The target is the bacterial ribosomal silencing factor RsfS: MKSQDLVKVIAEVAADKKATRIIAQNLEGKSGLCDYQIVVSGSNERQTQAIATHIEDTLRERKIGRPFAVEGKQTGHWILMDYDGVLVHIFLDSIRDYYAMERLWPDAATQIFADTGLSV

The starting antibody Fv, with VH and VL each numbered sequentially: VH: QVQLVQSGAEVKKPGASVKVSCKASGYSFRFYRINWMRQAPGQGLEWMGWIQDYDGATTYADKFQGRVTFTLDTSISTAYMELSRLRSDDTAVYYCARSHFFSSIFQYWGQGTLVTVSS VL: DVVMTQSPLSLPVTLGQPASISCRSSQSLVGGGGVSALHWYLQKPGQSPQLLIYLVSYRDSGVPDRFSGSGSGTDFTLKISRVEAEDVGVYYCMQSLQSPPTFGQGTKLEIK

The two are predicted to dock like this:
């Protein structure tokens, strides 16, 4: 599956668990870390953990893939999921603006997703 | 499970160099910085700088600029710190610690490497 | 460099009693979102430092809830509600807003 299509699936899956502030950034040719990053918020630690679990389970069930790494799930404050070409950041919303992950590449094309997981 | 395992203790004479290794496992190396700190006997902690994998960028604390070099061997997931022109006041325990490349929060630490500089 | 000043430097405590450690910075540590970049570490005897609390009040995984952090700007406090024998060691605050990151001098907690 192409990274762009994987981002859309992850956005849909995050929205199913009521993630908010769902955005994706095209980092191709900008960072060298990944093709895309997707940043979402949960309102509490249980919700961030549920979002991460739902992403893992859904991508496995659809035979799309497993993450190379998952970090930070135990606390639920900042969960990082490495899907190779796509980096998934699940923040506790109170911490998200401290890191300002989406501002590290200000020229990156940014896609905003509605509460349904569809691009707006 | 994230682990940082450092090389063993070293005894050096003034003017020599020392190279400490830090082998990382249990995570993707490309997303993180390896930071180096030291702790002189009976003293607090002092940050020396970091190296990050994905672009090889380094930052050195001003105090160590020109004497310290950080390198990586990504094939064995190992970071190195080399400190040259050693002095007796370089006697310390040297630590590596992991942070994300967006923050300096040190969640995982190596066990420490004692470097003793004596005549 | 931002100077971090801890008090007290030595803290003898009776088992089961509360403990409180102060940390002050020479500059405001307020970062993005109004969150201060202040962290606490414990170095137990013969061990490397371990992260306790980051961003003032967030406990790291496995840290008991008897540890809590508070404060903002330049003044911060680590509290232990009931000291246990395993809490012995040196406590360090650290700021990460300005490069270089800097540590306080440490507070040695001992059972008296």
């Amino acid at each position: 599956m192409k990274s762009q299509d994987l981002v859309k699936v992850i956005a849909e899956v995050a929205a199913d668990k009521k993630a908010t502030r769902i955005i994706a950034q095209n980092l191709e040719g900008k960072s060298g870390l990944c093709d895309y990053q997707i940043v979402v918020s949960g309102s509490n630690e249980r919700q961030t953990q549920a979002i991460a679990t739902h992403i893992e389970d859904t991508l496995r069930e659809r035979k799309i893939g497993r993450p190379f790494a998952v970090e930070g799930k135990q606390t639920g404050h900042w969960i990082l999921m490495d899907y190779d070409g796509v980096l998934v950041h699940i923040f506790l919303d109170s911490i998200r603006d401290y890191y300002a992950m989406e501002r590290l590449w200000p020229d990156a094309a940014t896609q905003i997703f509605a509460d349904t997981g569809l691009s707006v | 499970q994230v682990q940082l395992v450092q090389s063993g203790a070293e005894v050096k004479k003034p003017g020599a160099s020392v190279k400490v290794s830090c082998k990382a496992s249990g995570y993707s190396f490309r997303f993180y910085r390896i930071n180096w700190m030291r702790q002189a006997p009976g003293q607090g902690l002092e940050w020396m700088g970091w190296i990050q994998d994905y672009d090889g960028a380094t930052t050195y604390a001003d105090k160590f600029q020109g004497r310290v070099t950080f390198t990586l061997d990504t094939s064995i997931s190992t970071a190195y710190m080399e400190l040259s022109r050693l002095r007796s006041d370089d006697t310390a325990v040297y630590y590596c610690a992991r942070s994300h490349f967006f923050s300096s929060i040190f969640q995982y630490w190596g066990q420490g490497t004692l470097v003793t500089v004596s005549s | 460099d931002v100077v971090m000043t801890q008090s007290p430097l030595s803290l003898p405590v009776t088992l089961g009693q509360p403990a409180s450690i102060s940390c002050r910075s020479s500059q405001s540590l307020v970062g993005g979102g109004g969150v201060s970049a202040l962290h606490w570490y414990l170095q137990k005897p013969g061990q490397s430092p371990q992260l306790l609390i980051y961003l003032v009040s967030y406990r790291d995984s496995g840290v008991p809830d008897r540890f809590s952090g508070s404060g903002s700007g330049t003044d911060f406090t680590l509290k232990i509600s009931r000291v246990e024998a395993e809490d012995v060691g040196v406590y360090y605050c650290m700021q990460s807003l300005q490069s270089p990151p800097t540590f306080g001098q440490g507070t040695k907690l001992e059972i008296k």

All structures and binding effects here are computed rather than measured, and they may be mistaken.

## Candidate 1

What does VL Y58W, in CDR-L2, do to the starting design?

Prediction: It is computed to be unfavorable, so the starting design remains the baseline. Tryptophan keeps the tyrosine's contacts with target H77 and I95 and adds L92, but gives up the hydrogen bond to target S94. The hydroxyl may be worth more here than a larger ring.

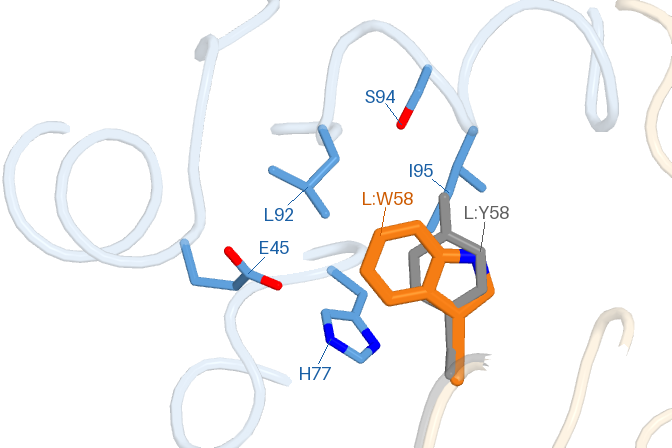
VL Y58W, with the old side chain gray, the new one orange, and target E45, H77, L92, S94 and I95 blue. These views use one predicted model apiece and draw its polar contacts as dashes; the text follows the consensus of the predictions, so the two can differ.

## Candidate 2

What happens when VL A37G removes a methyl group from CDR-L1?

Prediction: Predicted affinity increases, and this becomes the baseline. Alanine rests against target Y98, whereas glycine only grazes it. VL G32 gains a backbone-to-backbone hydrogen bond with target Y98, and VH S103 and I105 meet target Y99. The extra room may let the loops settle around these tyrosines, outweighing losses that include the salt bridge from VH R98 to target E71.

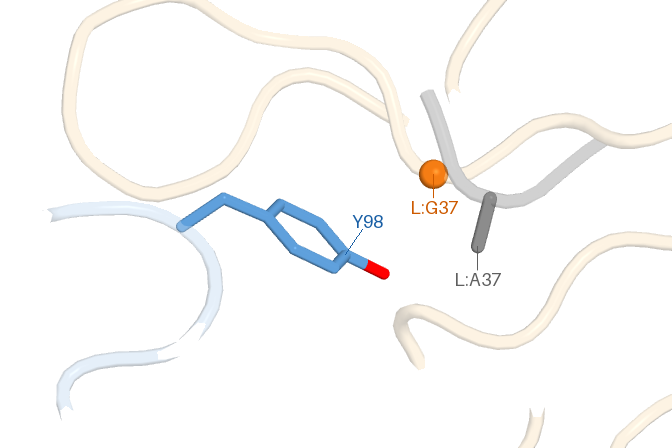
VL A37G beside target Y98.

## Candidate 3

How does VL G33H + Y58L compare with the baseline?

Prediction: The pair is predicted to be harmful and is dropped. In CDR-L1, histidine reaches target D97, but neighboring VL G32 loses its backbone bond to target Y98. In CDR-L2, leucine retains target H77 and I95 while losing L92 and the hydrogen bond to S94. Either mutation could be responsible.

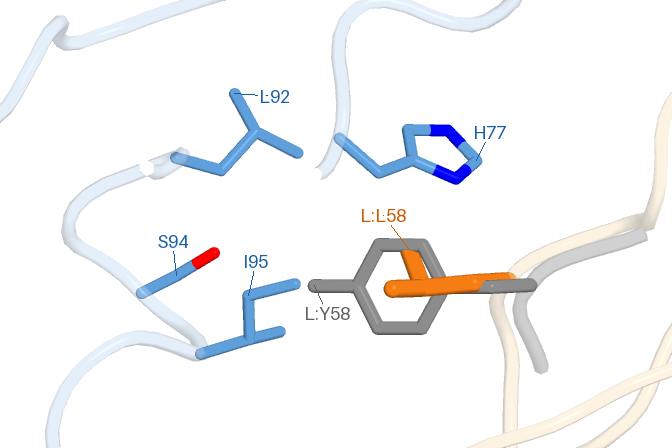
VL Y58L with target H77, L92, S94 and I95.

## Candidate 4

What about a smaller side chain at position 33, with VL G33A alone?

Prediction: Predicted affinity decreases, so glycine stays. Like histidine, alanine makes fuller contact with target D97 while the bond from VL G32 to target Y98 disappears. Glycine probably permits a loop shape that supports this bond. The salt bridge from VH R98 to target E71 returns but does not compensate.

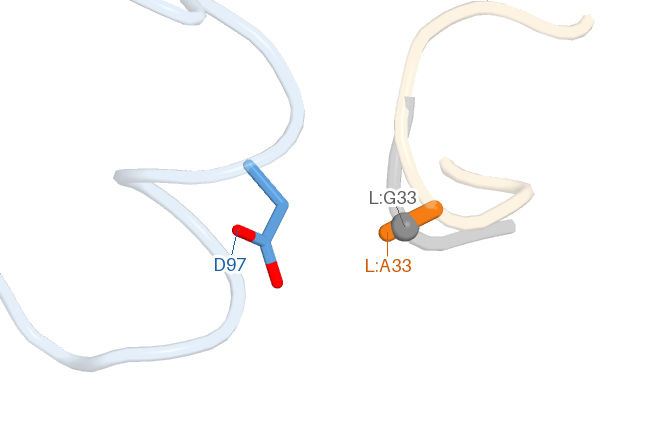
VL G33A beside target D97.

## Candidate 5

How does the adjacent glycine respond to VL G32A?

Prediction: The mutation is predicted to be harmless but brings no gain, and the baseline is unchanged. Alanine makes the same hydrogen bond to target Y98 as glycine. That bond uses only backbone atoms, which may explain why a methyl group is tolerated.

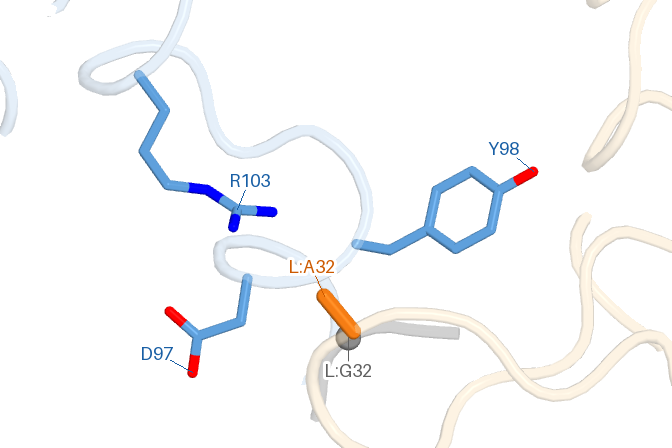
VL G32A with target D97, Y98 and R103.

## Candidate 6

What comes of combining VH Y54V + VL G32A?

Prediction: The combination is computed to be unfavorable and is set aside. In CDR-H2, valine still meets target L33 but has less surface to offer than tyrosine. VL A32 now loses the backbone bond to target Y98. Since G32A alone is neutral, suspicion falls on the missing ring or on an interaction between the mutations.

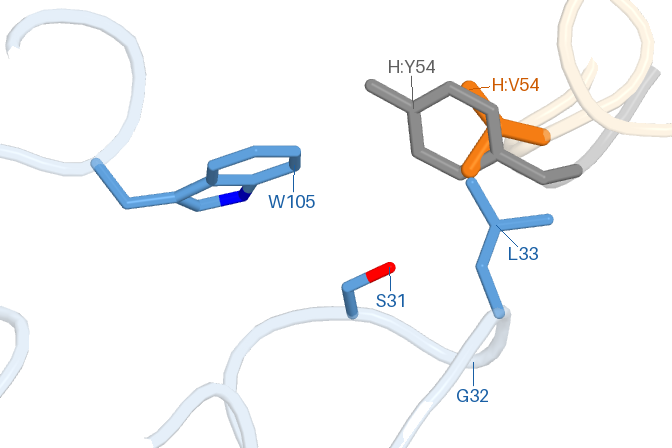
VH Y54V with target S31, G32, L33 and W105.

## Candidate 7

What is the effect of VH S103D + VL S36T?

Prediction: Predicted affinity decreases sharply, and neither is kept. In CDR-H3, aspartate lies against target Y99 as serine does, but VH I105 loses its contact with that ring. In CDR-L1, threonine gives up serine's faint contact with target Y98. Partly burying a charge beside an aromatic ring could be costly, though the aspartate is not tested alone.

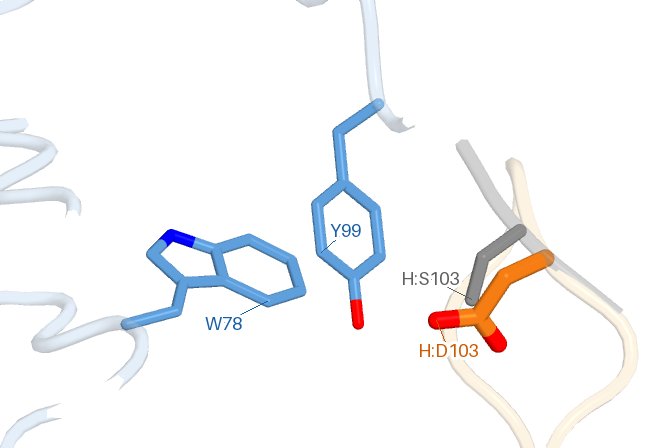
VH S103D with target W78 and Y99.

## Candidate 8

How does the design fare with VH S28T + D53N?

Prediction: Predicted affinity increases greatly, and both mutations join the baseline. In CDR-H1, serine only brushes target A69 and E71, while threonine sits against E71 and forms hydrogen bonds with it, including through the backbone. Its branched side chain may hold the hydroxyl in place. VH position 53 has no lasting target contact before or after, but removing its charge could also contribute.

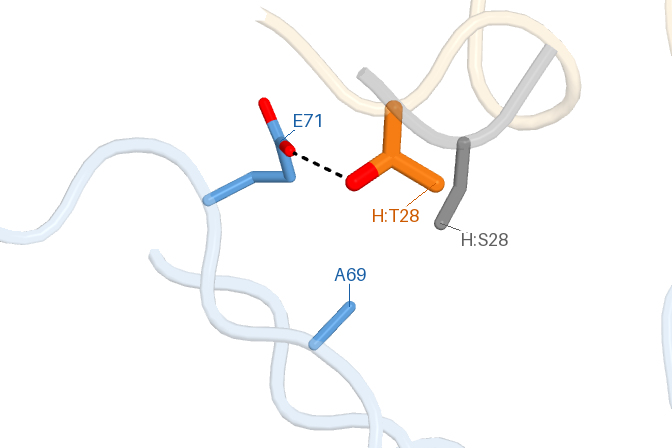
VH S28T with target A69 and E71.

## Candidate 9

What follows from replacing two tyrosines, in VH Y27S + VL Y54F?

Prediction: This is predicted to be harmful, so both tyrosines stay. The CDR-H1 serine loses a marginal contact with target E71, and VH Y32 no longer lies against that glutamate. In the VL framework, phenylalanine still touches target H77 but lacks the hydroxyl to hydrogen-bond with it. Both sites may share the cost.

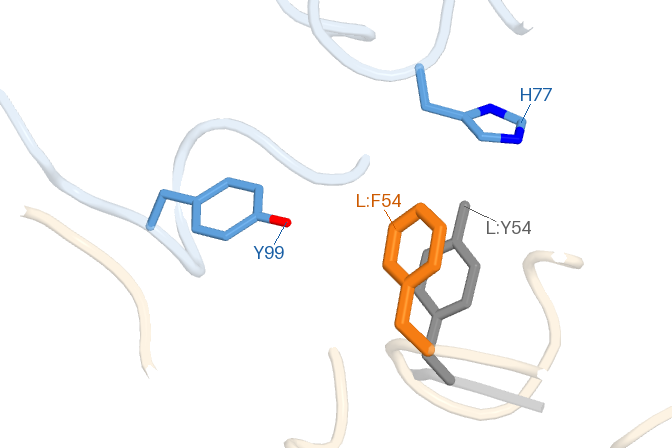
VL Y54F with target H77 and Y99.

## Candidate 10

What does an aromatic ring do in CDR-L1, through VL V35F?

Prediction: Predicted affinity is about the same, and valine is retained. Phenylalanine extends valine's contact with target Y98 to S94 and I95, while VL Y54 stops resting against target H77. The gain and loss may cancel.

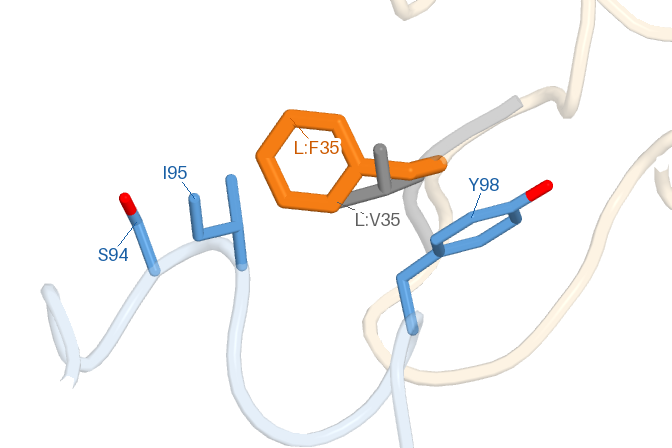
VL V35F with target S94, I95 and Y98.

## Candidate 11

How does VL V35L + S96V perform?

Prediction: It is computed to be strongly unfavorable and is discarded. Leucine reaches the same target residues as phenylalanine, and the CDR-L3 valine, like serine, only skims target Y98. Elsewhere, VL G32 loses its bond to target Y98, and VL L55 loses target I95. Leucine may displace its neighbors, or the serine hydroxyl may matter; the pair cannot separate these explanations.

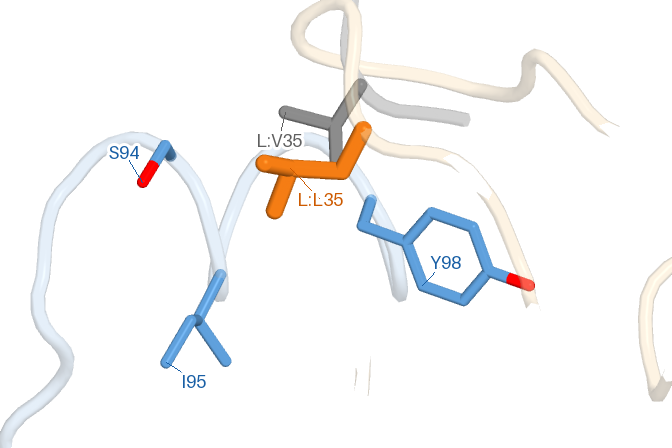
VL V35L with target S94, I95 and Y98.

## Candidate 12

Where does VH Y54F + H100P leave the design?

Prediction: The pair is predicted to be helpful and is carried into the baseline. Phenylalanine keeps tyrosine's contacts with target G32 and L33 and adds W105, suggesting that a nonpolar ring suits this patch. Proline lies against target W78, as histidine does, and may stiffen CDR-H3. Neither mutation can take the credit alone.

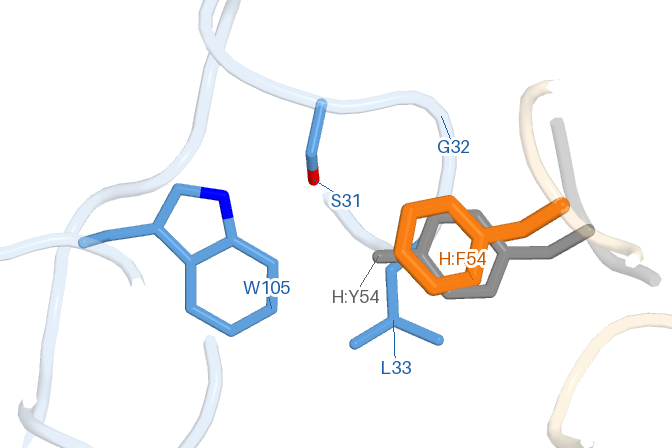
VH Y54F with target S31, G32, L33 and W105.

## Candidate 13

What if VL G37I + L55G moves bulk from CDR-L2 to CDR-L1?

Prediction: Predicted affinity decreases steeply, and the baseline stands. Isoleucine presses against target Y98, but glycine abandons leucine's contacts with target I95, Y98 and Y99. The hydrogen bond from VL S96 to target Y98 also goes. A hydrophobic gap at VL 55 and crowding at VL 37 are both plausible causes.

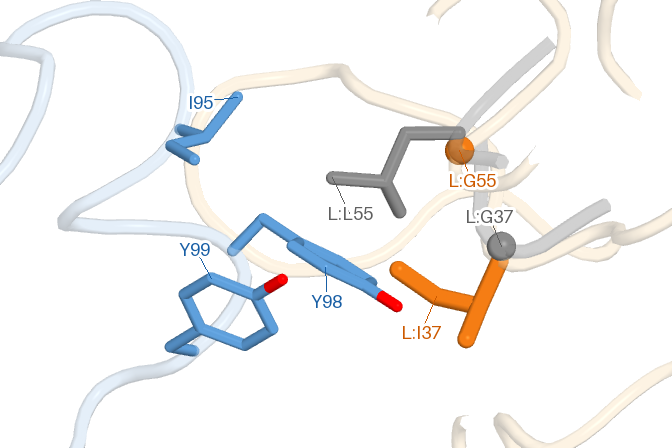
VL G37I + L55G with target I95, Y98 and Y99.

## Candidate 14

What is the outcome of VH F54T + VL G37M?

Prediction: This is predicted to be very harmful and is not adopted. Threonine keeps target L33 but loses the ring's contacts with target G32 and W105. Methionine leans on target Y98, and VL Y58 loses target L92. The result fits a preference for a ring at VH 54 and glycine at VL 37, without isolating either.

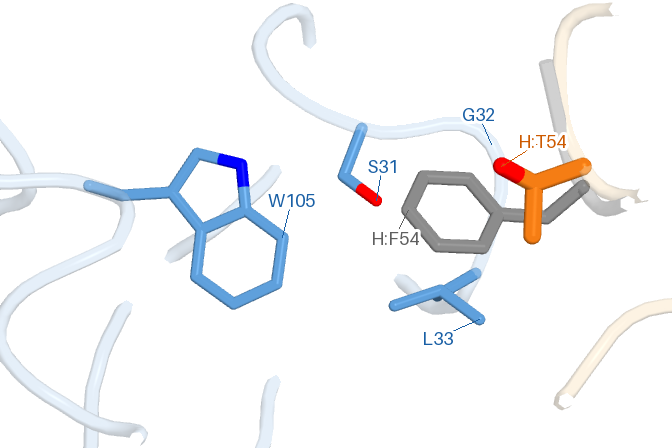
VH F54T with target S31, G32, L33 and W105.

## Candidate 15

How does the interface respond to VH F102V + VL V35D?

Prediction: The pair is computed to be highly unfavorable and is rejected. In CDR-H3, valine keeps target W78, Y99 and M101 and trades F91 for L104, while neighboring VH F101 loses target H89. Aspartate still touches target Y98, placing a charge where a nonpolar group sat. An underfilled pocket and the cost of shielding that charge from water could both contribute.

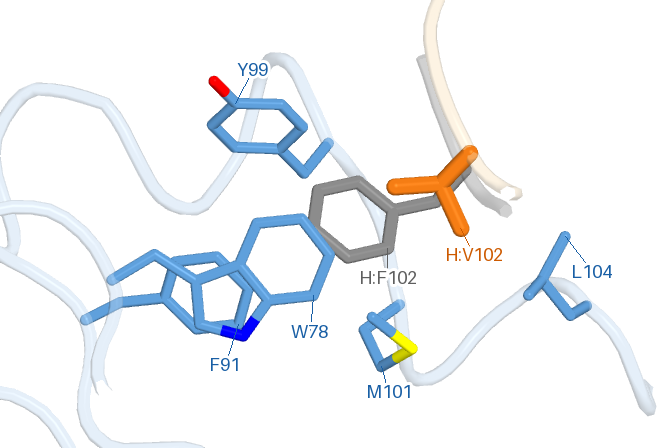
VH F102V with target W78, F91, Y99, M101 and L104.

## Candidate 16

What does VH P100A + F102Y do within CDR-H3?

Prediction: Predicted affinity decreases greatly, leaving the baseline as it is. Alanine meets target W78 just as proline does, and tyrosine keeps phenylalanine's partners, target W78, F91, Y99 and M101. The contacts do not explain the drop.

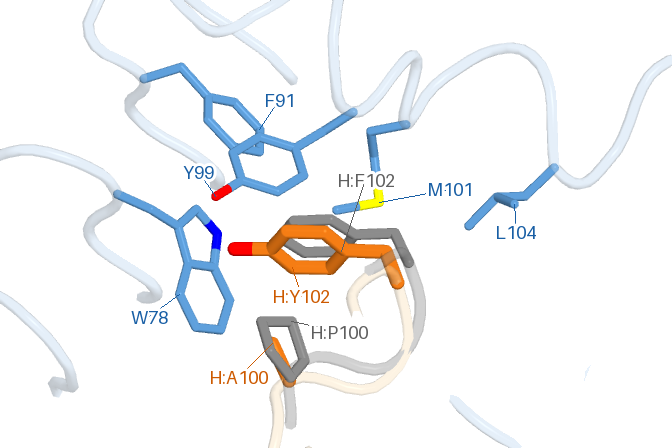
VH P100A + F102Y with target W78, F91, Y99, M101 and L104.

## Candidate 17

What does VH F102Y do by itself?

Prediction: It is predicted to be very harmful, so phenylalanine stays. The added hydroxyl is enough for a large loss even with VH P100 in place. The contacts are again unchanged, but a reasonable inference is that this largely nonpolar pocket lacks either room or a hydrogen-bond partner for the hydroxyl.

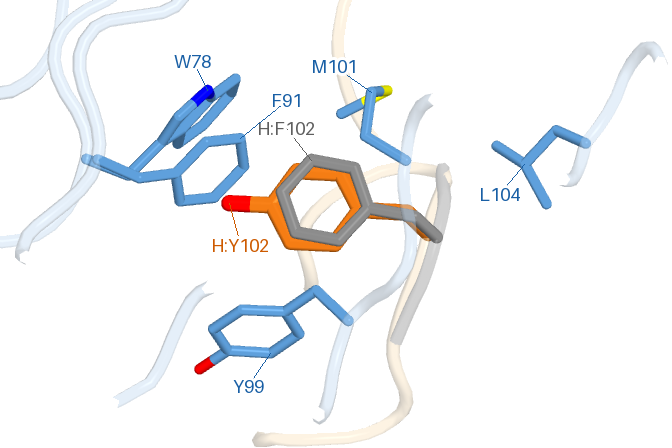
VH F102Y with target W78, F91, Y99, M101 and L104.

## What does RsfS want from a binder?

The best design is candidate 12, which carries VH S28T + D53N + Y54F + H100P and VL A37G. Its predicted affinity is far above that of the starting design, and its interface is modelled with confidence.

Its sequence: VH: QVQLVQSGAEVKKPGASVKVSCKASGYTFRFYRINWMRQAPGQGLEWMGWIQNFDGATTYADKFQGRVTFTLDTSISTAYMELSRLRSDDTAVYYCARSPFFSSIFQYWGQGTLVTVSS VL: DVVMTQSPLSLPVTLGQPASISCRSSQSLVGGGGVSGLHWYLQKPGQSPQLLIYLVSYRDSGVPDRFSGSGSGTDFTLKISRVEAEDVGVYYCMQSLQSPPTFGQGTKLEIK

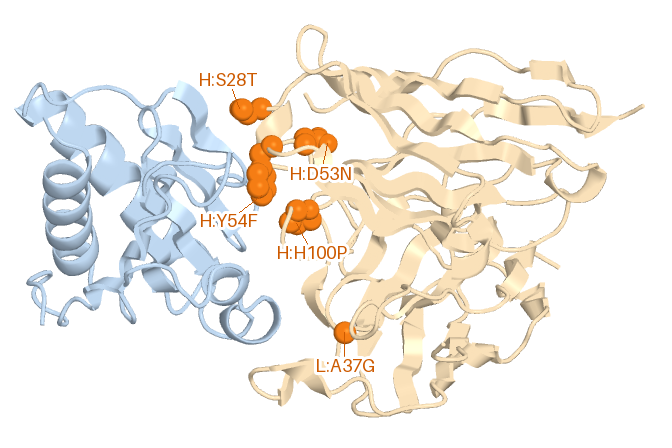
The final complex, with the target pale blue, the binder pale orange, and side chains that differ from the start as orange spheres.

The predictions favor nonpolar rings over the target's hydrophobic surface. VH F102 sits among target W78, F91, Y99 and M101, with VH P100 also against W78, while VH F31, F54 and F101 surround target L33. VL L55 adds an aliphatic side chain across target I95, Y98 and Y99.

Around this core, they favor hydroxyl-bearing side chains with defined partners: VH T28 and Y32 for target E71, VL Y54 for target H77, VL Y58 for target S94, and VL S96 for target Y98. Glycines at VL 33 and 37 appear to let the VL G32 backbone bond to target Y98.

The clearest thing to avoid is tyrosine at VH 102, followed by side chains at VL 33 or 37 and replacement of VL Y58. Paired mutations also argue, less directly, against shrinking VH 54, VH 102 or VL 55, and against aspartate beside target Y98 or Y99. Extra contact alone, as with phenylalanine at VL 35, need not increase predicted affinity.